A tyrosine on one strand of a DUF1902 domain-containing protein from Pseudonocardiaceae marks this binding site, amid acidic and hydrophobic neighbours. The binder is a nanobody, numbered sequentially rather than by an antibody scheme. All structures and outcomes here are computed, and none has been tested by experiment.

Target: MNSTIAIMLQFDWGTGPFWVSVDGEIPYDCCPDEINEVVPLSDELIDAVAEWDERMQRTYNDDVPQDSGIQDPEEEARWKDEGRELARRLKAEVGADVRVEYAPLGGAVEIIEG

Starting nanobody: QVQLQESGGGLVQAGGSLRLSCAASGRLSDKTVMGWFRKAPGKEREFVAAIKLRNGKTYYADSVKGRFAFSRDNAKNTVYLQMNSLKPEDTAVYYCVAVEITTSDSGGVTVSKYWGQGTQVTVSS

Backbone model:
């Protein structure tokens, strides 16, 4: 039985942005320096995802964790849109054999079809 | 090829503990992700836990989070699932799995997935 790989671009605190699952069943996160072991991605895409993830990661509020996040709603919306575009670029690079998803912060998972 | 052998299942009272072991024969790269799944009669197979061999990071299904702990023996080719505060709904056959991902010269991606034979865990009320 051939297994399939899905990659979900998802922000979560203290994790890598690339969430890998096998047959939809075995989830784990990958940092930018790990993802080429799973699928070959261009350095340009990996760097763009890393910068996107870091932009939100650095908003973590050590004193009041529930206040973490991008505070300007327009900036947050742009950041979410950038993540969606990065997921489209990811799909273009991995091709038809790898399922790609985007999980916008606070929203439902989106299937990225190319 | 990799062969996986589970052990440590059995009968236990609710609230009790069991420790499952999964020993691998053959070589596992540090790119391997190992996991536990369970299958109860009349239910779909469900994910329980995973561990990345590269860095030891663990992942759990919500139903077991805080009760189960996945670990690796540094000296052996073996991983463990410590199951605490067991409930009757944890009754199932538990399977160990190892997943290795290979990228071809043309950029294609292939998944190799190896299953153990399973070990029965029965939790009586």
């Amino acid at each position: 039985m051939n297994s399939t790989i899905a990659i979900m671009l998802q922000f979560d605190w203290g994790t890598g942005p690339f969430w890998v699952s096998v047959d939809g069943e075995i989830p784990y996160d990958c940092c930018p320096d790990e993802i080429n072991e799973v699928v070959p991605l261009s350095d340009e895409l990996i760097d763009a995802v890393a910068e996107w993830d870091e932009r939100m990661q650095r908003t973590y509020n050590d004193d009041v964790p529930q206040d973490s996040g991008i505070q300007d709603p327009e900036e947050e919306a742009r950041w979410k849109d950038e993540g969606r575009e990065l997921a489209r670029r990811l799909k273009a690079e991995v091709g038809a054999d790898v399922r790609v998803e985007y999980a916008p912060l606070g929203g439902a998972v989106e299937i990225i079809e190319g | 090829q990799v062969q996986l052998q589970e052990s440590g299942g059995g009968l236990v009272q609710a609230g009790g503990s069991l420790r499952l072991s999964c020993a691998a024969s053959g070589r596992l790269s540090d790119k391997t992700v190992m996991g536990w799944f369970r299958k109860a009669p009349g239910k779909e197979r469900e994910f329980v836990a995973a561990i990345k061999l590269r860095n030891g990071k663990t992942y759990y299904a919500d139903s077991v989070k805080g009760r189960f702990a996945f670990s690796r023996d540094n000296a052996k080719n073996t991983v463990y699932l410590q199951m605490n505060s067991l409930k009757p709904e944890d009754t199932a056959v538990y399977y160990c799995v190892a997943v290795e991902i290979t990228t071809s010269d043309s950029g294609g991606v292939t998944v190799s997935k190896y299953w153990g034979q399973g070990t029965q865990v029965t939790v009586s009320s």

Each variant edits the nanobody and is compared with the current lead, initially the starting design.

## Variant 1: Y59G

The binder's Y59, in CDR2, rests against target W19 and Y28 and hydrogen-bonds to D29. Does Y59G strengthen the binder's hold?

Prediction: No, binding gets much weaker. No reliable complex emerges, probably because glycine supplies neither the ring nor the hydroxyl.

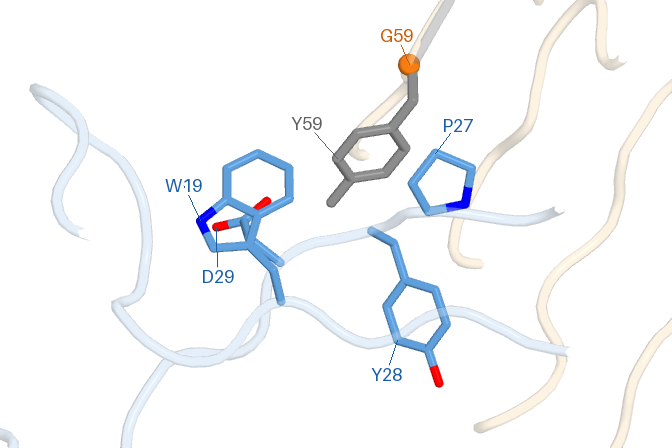
Y59G laid onto the earlier pose near target W19, Y28 and D29, with the old side chain gray, the new residue orange and target residues blue. Here and below, any dashes link polar atoms that lie close in one sampled model; the description keeps to bonds found in a majority of the models.

## Variant 2: Y59L

What does Y59L, putting leucine beside the same target residues, do to complex formation?

Prediction: Formation is strongly disfavoured, again without a dependable pose. Hydrophobic bulk alone seems unable to replace tyrosine.

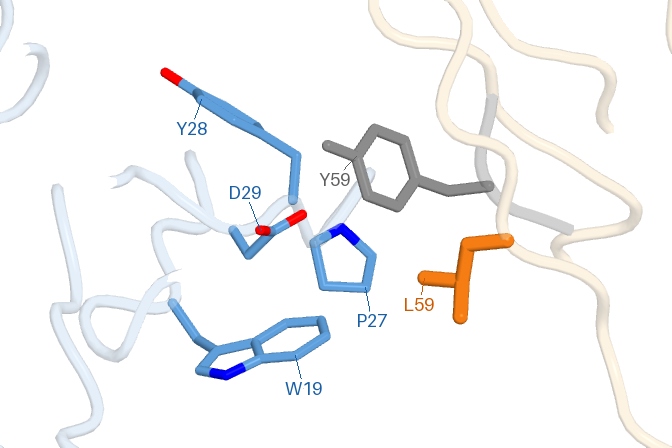
Y59L beside target W19, Y28 and D29.

## Variant 3: K52M, Y59K, I101Q

The binder's K52, in CDR2, touches target Y28, hydrogen-bonds to the D29 backbone and pairs with E34. Its I101, in CDR3, contacts target I5 and V38. Do K52M, Y59K and I101Q make a better binder?

Prediction: No, a far worse one, with no credible placement. A salt bridge, an aromatic ring and a hydrophobic side chain go together, so the blame cannot be divided.

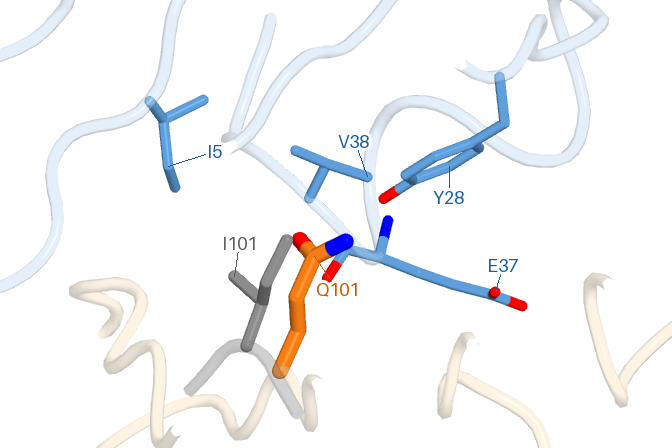
I101Q laid onto the earlier pose near target I5, Y28 and V38.

## Variant 4: V109M

The binder's V109, in CDR3, touches only target I5. Is complex formation favoured or disfavoured by V109M?

Prediction: Favoured. Methionine keeps I5 and adds target V39, P40 and V98, so its longer, flexible chain appears to cover hydrophobic surface beyond valine's reach. This variant becomes the current lead.

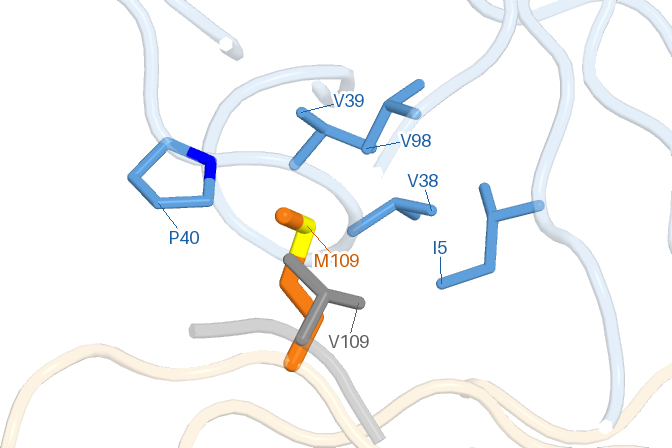
V109M among target I5, V39, P40 and V98.

## Variant 5: I101P

In the current lead, I101 sits against target I5, V22 and V38. Does I101P tighten the hold?

Prediction: No, binding weakens sharply, and the pose is uncertain. Proline probably fills this space poorly and may distort CDR3.

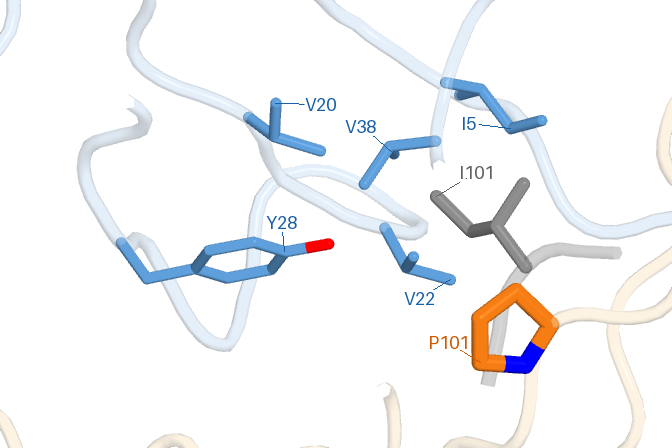
I101P laid onto the earlier pose near target I5, V22 and V38.

## Variant 6: T103E

The binder's T103, in CDR3, only grazes target V38 and P40. How does T103E affect complex formation?

Prediction: Formation is disfavoured. Glutamate finds no lasting contact, and binder M109 loses target P40. A negative charge likely suits neither this hydrophobic spot nor the nearby target E37.

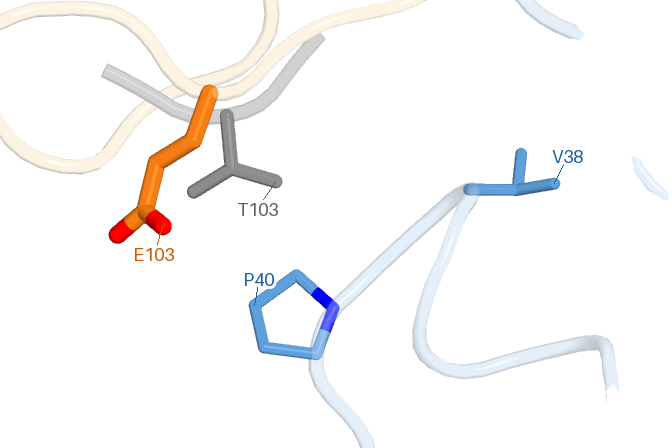
T103E near target V38 and P40.

## Variant 7: T103V

Does T103V, at that same light contact with target V38 and P40, improve the binder?

Prediction: Yes, it does. Valine settles against target E37, V38 and P40, although binder R54 stops packing against E34. Trading a hydroxyl for a methyl keeps the shape and probably suits the nonpolar surface. The current lead now carries V109M and T103V.

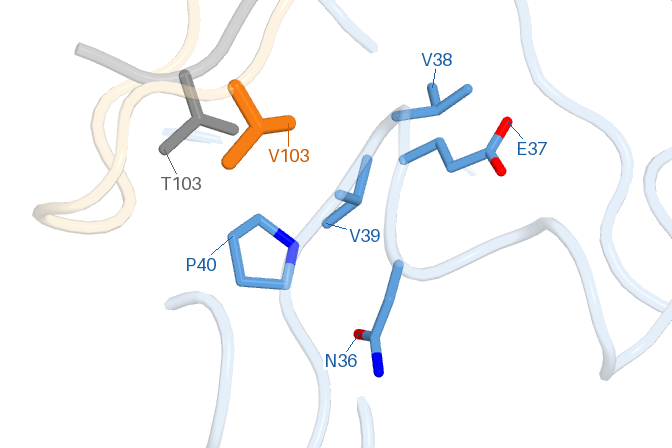
T103V beside target E37, V38 and P40.

## Variant 8: K113T

The binder's K113, in CDR3, forms salt bridges with target D23 and E25. Does K113T favour or disfavour the complex?

Prediction: It strongly disfavours it. Threonine makes no stable contact, while binder M109 loses target P40 and binder R54 regains packing on E34. A short, neutral side chain presumably cannot serve this acidic pair.

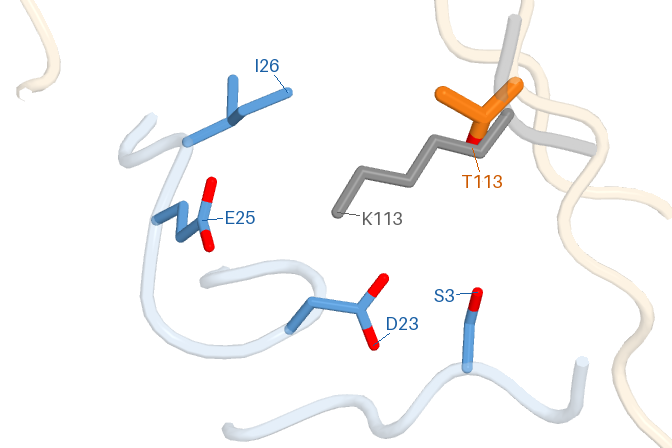
K113T near target D23 and E25.

## Variant 9: K57Y, I101Y, T102L

The binder's K57, in CDR2, pairs with target D29. I101 touches target I5, V22 and V38, and its neighbour T102 has no regular partner. Do K57Y, I101Y and T102L strengthen the hold?

Prediction: No, binding gets much weaker. The binder shifts: Y57 meets target D12, T15 and W19, Y101 meets V22, I26 and Y28, and L102 stays unengaged. These new contacts apparently cannot offset lost salt bridges to target D29 and, from framework R45, to E25. No edit can be singled out.

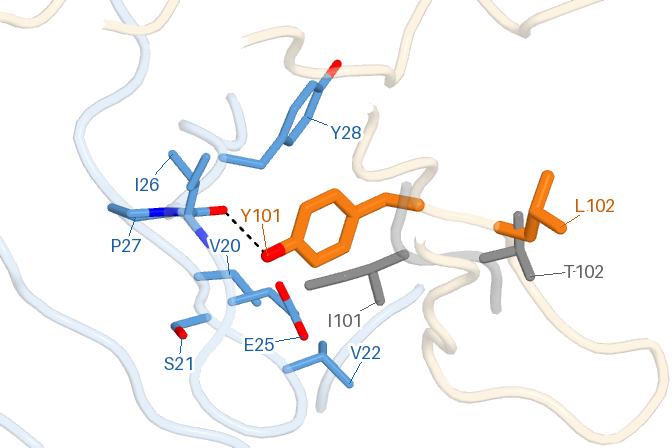
I101Y and T102L near target V22, I26 and Y28, with the old binder laid onto the new pose.

## Variant 10: V33T, I101T, G107R

The binder's V33, in CDR1, lies against target I26 and Y28, I101 has its usual hydrophobic partners, and G107, in CDR3, skims target P40. What do V33T, I101T and G107R do to complex formation?

Prediction: Formation is strongly disfavoured, with no trustworthy pose. All three bring polar groups to largely nonpolar surface, a plausible shared cause.

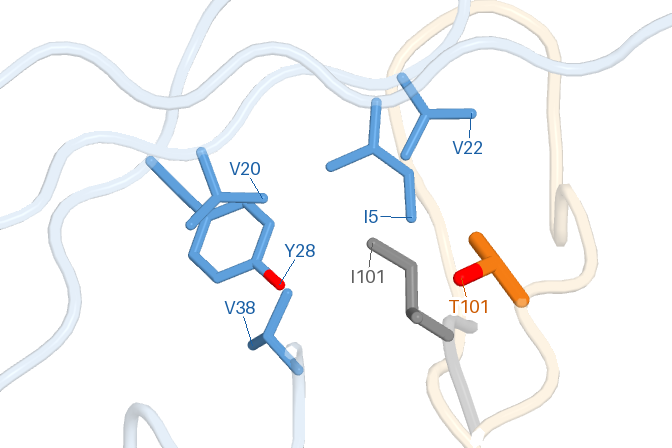
I101T near target I5, V22 and V38.

## Variant 11: I101F, V103I, G107W

The binder's I101, V103 and G107 lie along the target patch formed by I5, V22, E37, V38 and P40. Does enlarging them with I101F, V103I and G107W give a better binder?

Prediction: No, a much worse one. F101 keeps the old partners and adds target Y28, but I103 only brushes N36 through P40, W107 finds no firm contact, and binder V99 loses target I26. Crowding is possible, though the edits' separate effects are unknown.

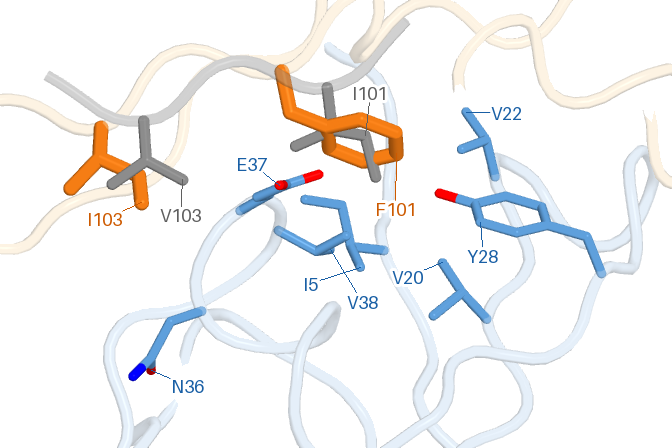
I101F and V103I near target I5, V22, Y28 and V38.

## Variant 12: V99I

The binder's V99, in CDR3, contacts target V22 and I26. Is complex formation favoured or disfavoured by V99I?

Prediction: Neither; formation is essentially unaffected. Isoleucine has the same partners, and framework F47 loses target P27. The extra carbon seems tolerated, but the current lead keeps valine.

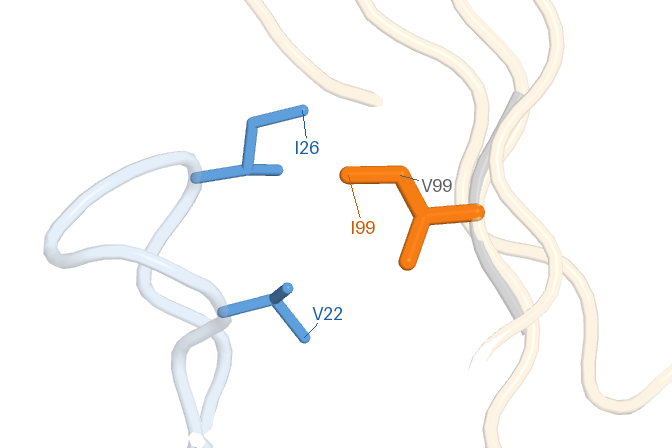
V99I beside target V22 and I26.

## Variant 13: R54Y, V103T, V111I

The binder's R54, in CDR2, pairs with target E34 and E37. V103 touches target E37, V38 and P40, and V111, in CDR3, touches S3 and I5. Do R54Y, V103T and V111I strengthen the hold?

Prediction: No, binding weakens greatly, leaving no convincing pose. V103T undoes an earlier gain and R54Y removes a charge facing acidic residues. Either may contribute, as may V111I.

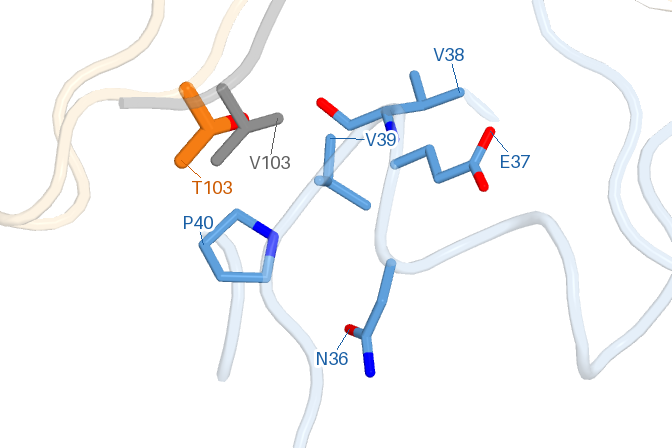
V103T near target E37, V38 and P40.

## Variant 14: K31T, A50G, V99I

The binder's K31, in CDR1, leans on target E37. A50, in CDR2, grazes target I26, and V99 contacts V22 and I26. How do K31T, A50G and V99I affect complex formation?

Prediction: Formation is favoured. T31 contacts target V38 instead, G50 and I99 keep their predecessors' partners, and binder F47 loses target P27. Since V99I alone is neutral, the gain likely involves K31T, A50G or the combination, but the contacts do not settle why. All three join the current lead.

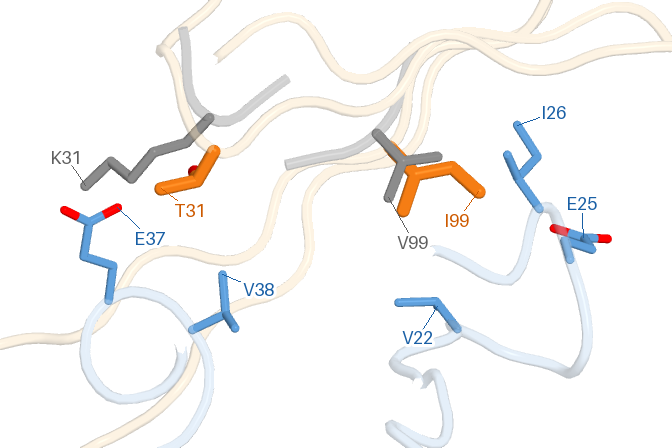
V99I and K31T near target V22, I26, E37 and V38.

## Variant 15: Y59F

The binder's Y59 still rests on target W19 and Y28 and hydrogen-bonds to the side chain and backbone of D29. Does Y59F make a better binder?

Prediction: No, a far worse one, without a reliable pose. Only the hydroxyl is removed, which suggests that hydrogen bonding to D29 is crucial. Glycine and leucine lack that group too.

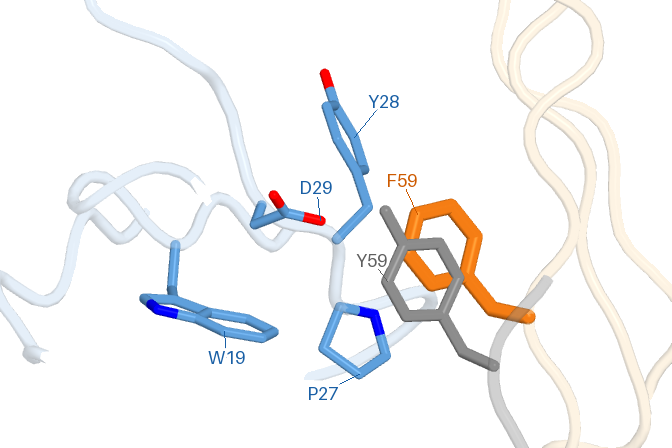
Y59F beside target W19, Y28 and D29.

## Variant 16: I101V

The binder's I101 still contacts target I5, V22 and V38. Does I101V favour or disfavour the complex?

Prediction: It strongly disfavours it. The pose moves, V101 has no consistent contact, and binder K57 stops packing against target D29. As with proline, a smaller side chain seems unable to span this patch.

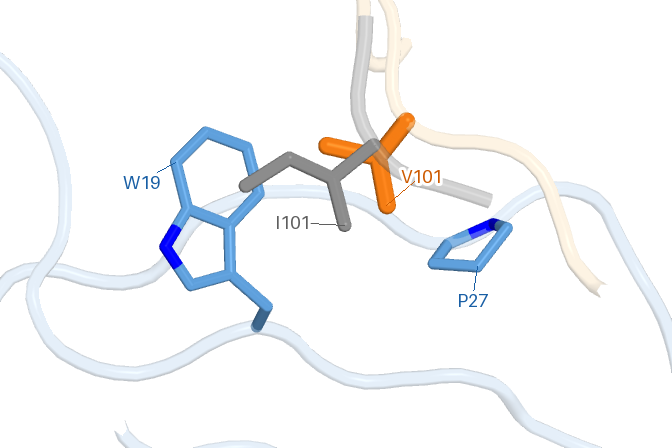
I101V near target W19 and P27, with the old binder laid onto the new pose.

## Variant 17: G35H, Y59S, I99V

The binder's G35, at the end of CDR1, just reaches target I26. Y59 engages target W19, Y28 and D29, and I99 touches V22 and I26. Do G35H, Y59S and I99V tighten the hold?

Prediction: No, binding gets much weaker, and no dependable complex forms. Given the single edits at position 59, Y59S is a likely contributor, since serine lacks tyrosine's ring and reach. It is not isolated here, however.

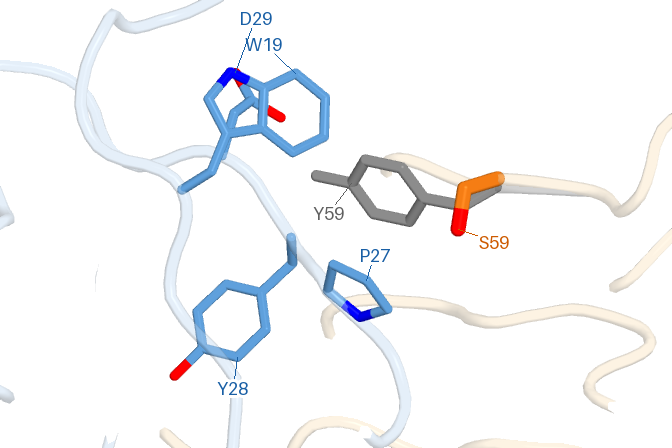
Y59S laid onto the earlier pose near target W19, Y28 and D29.

## Variant 18: I99Y

The binder's I99 lies against target V22 and I26. What does I99Y do to complex formation?

Prediction: Formation is disfavoured. Tyrosine keeps both partners and adds a hydrogen bond to target E25, so the contacts do not explain the decline. The ring may fit less comfortably than valine or isoleucine.

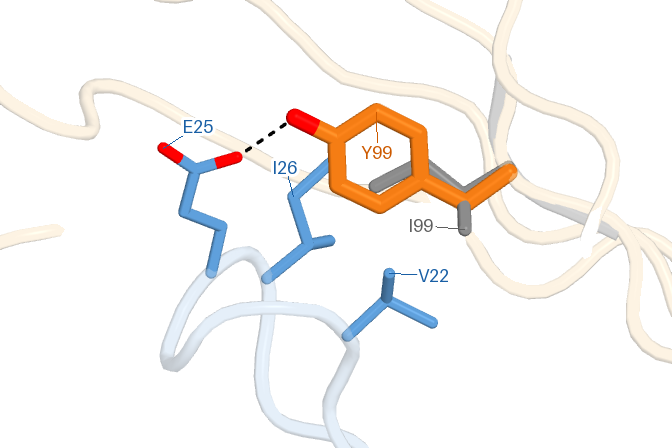
I99Y beside target V22, E25 and I26.

## Variant 19: R54W, Y59F, V103I

The binder's R54 pairs with target E34 and E37, Y59 engages W19, Y28 and D29, and V103 touches V38 and P40. Do R54W, Y59F and V103I improve the binder?

Prediction: No, they make it far worse, with no credible pose. Y59F alone does as much, so this says little about the other edits.

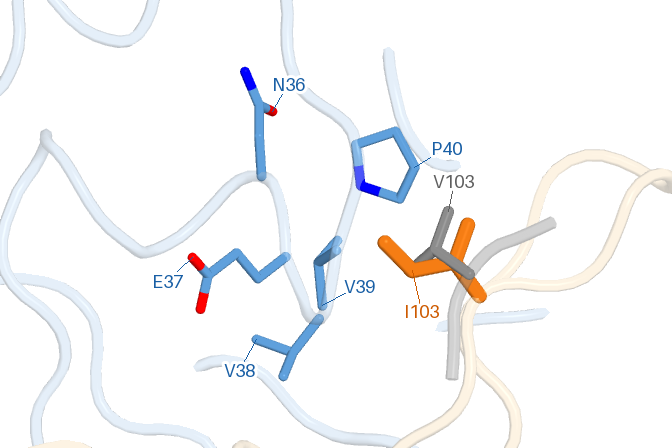
V103I laid onto the earlier pose near target E37, V38 and P40.

## What this target wants

The best design is variant 14, carrying K31T, A50G, V99I, T103V and V109M. Its modelled interface is confident, and it is predicted to bind far better than the start.

Final nanobody: QVQLQESGGGLVQAGGSLRLSCAASGRLSDTTVMGWFRKAPGKEREFVAGIKLRNGKTYYADSVKGRFAFSRDNAKNTVYLQMNSLKPEDTAVYYCVAIEITVSDSGGMTVSKYWGQGTQVTVSS

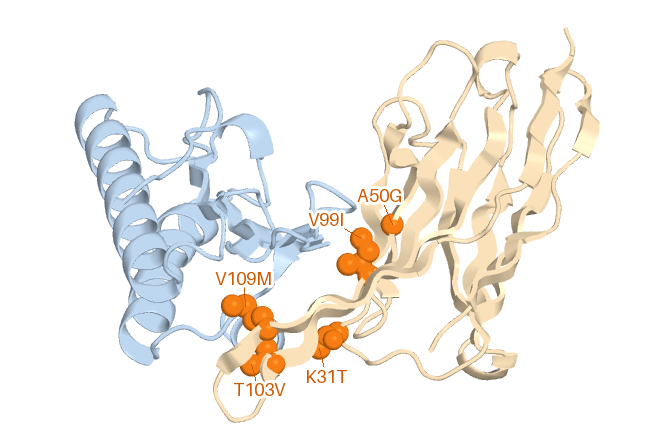
The whole final complex, with the target pale blue, the binder pale orange and side chains that differ from the start as orange spheres.

The predictions favour tyrosine at binder position 59, with its ring against target W19 and Y28 and its hydroxyl available to D29. They also favour well-fitted nonpolar side chains in CDR3: isoleucine at 101 against target I5, V22 and V38, valine at 103 against V38 and P40, and methionine at 109 reaching V39, P40 and V98. Position 99 accepts valine or isoleucine beside target V22 and I26.

Positive charges meet the target's acidic residues. Binder K113, facing D23 and E25, has the clearest support. Binder R45, K52, R54 and K57 also form modelled salt bridges, but none is tested alone.

The predictions argue against replacing binder Y59, shrinking I101, removing the charge at 113, or placing an acid at 103 or tyrosine at 99. Even the loss of one hydroxyl or one methyl can undo the modelled fit.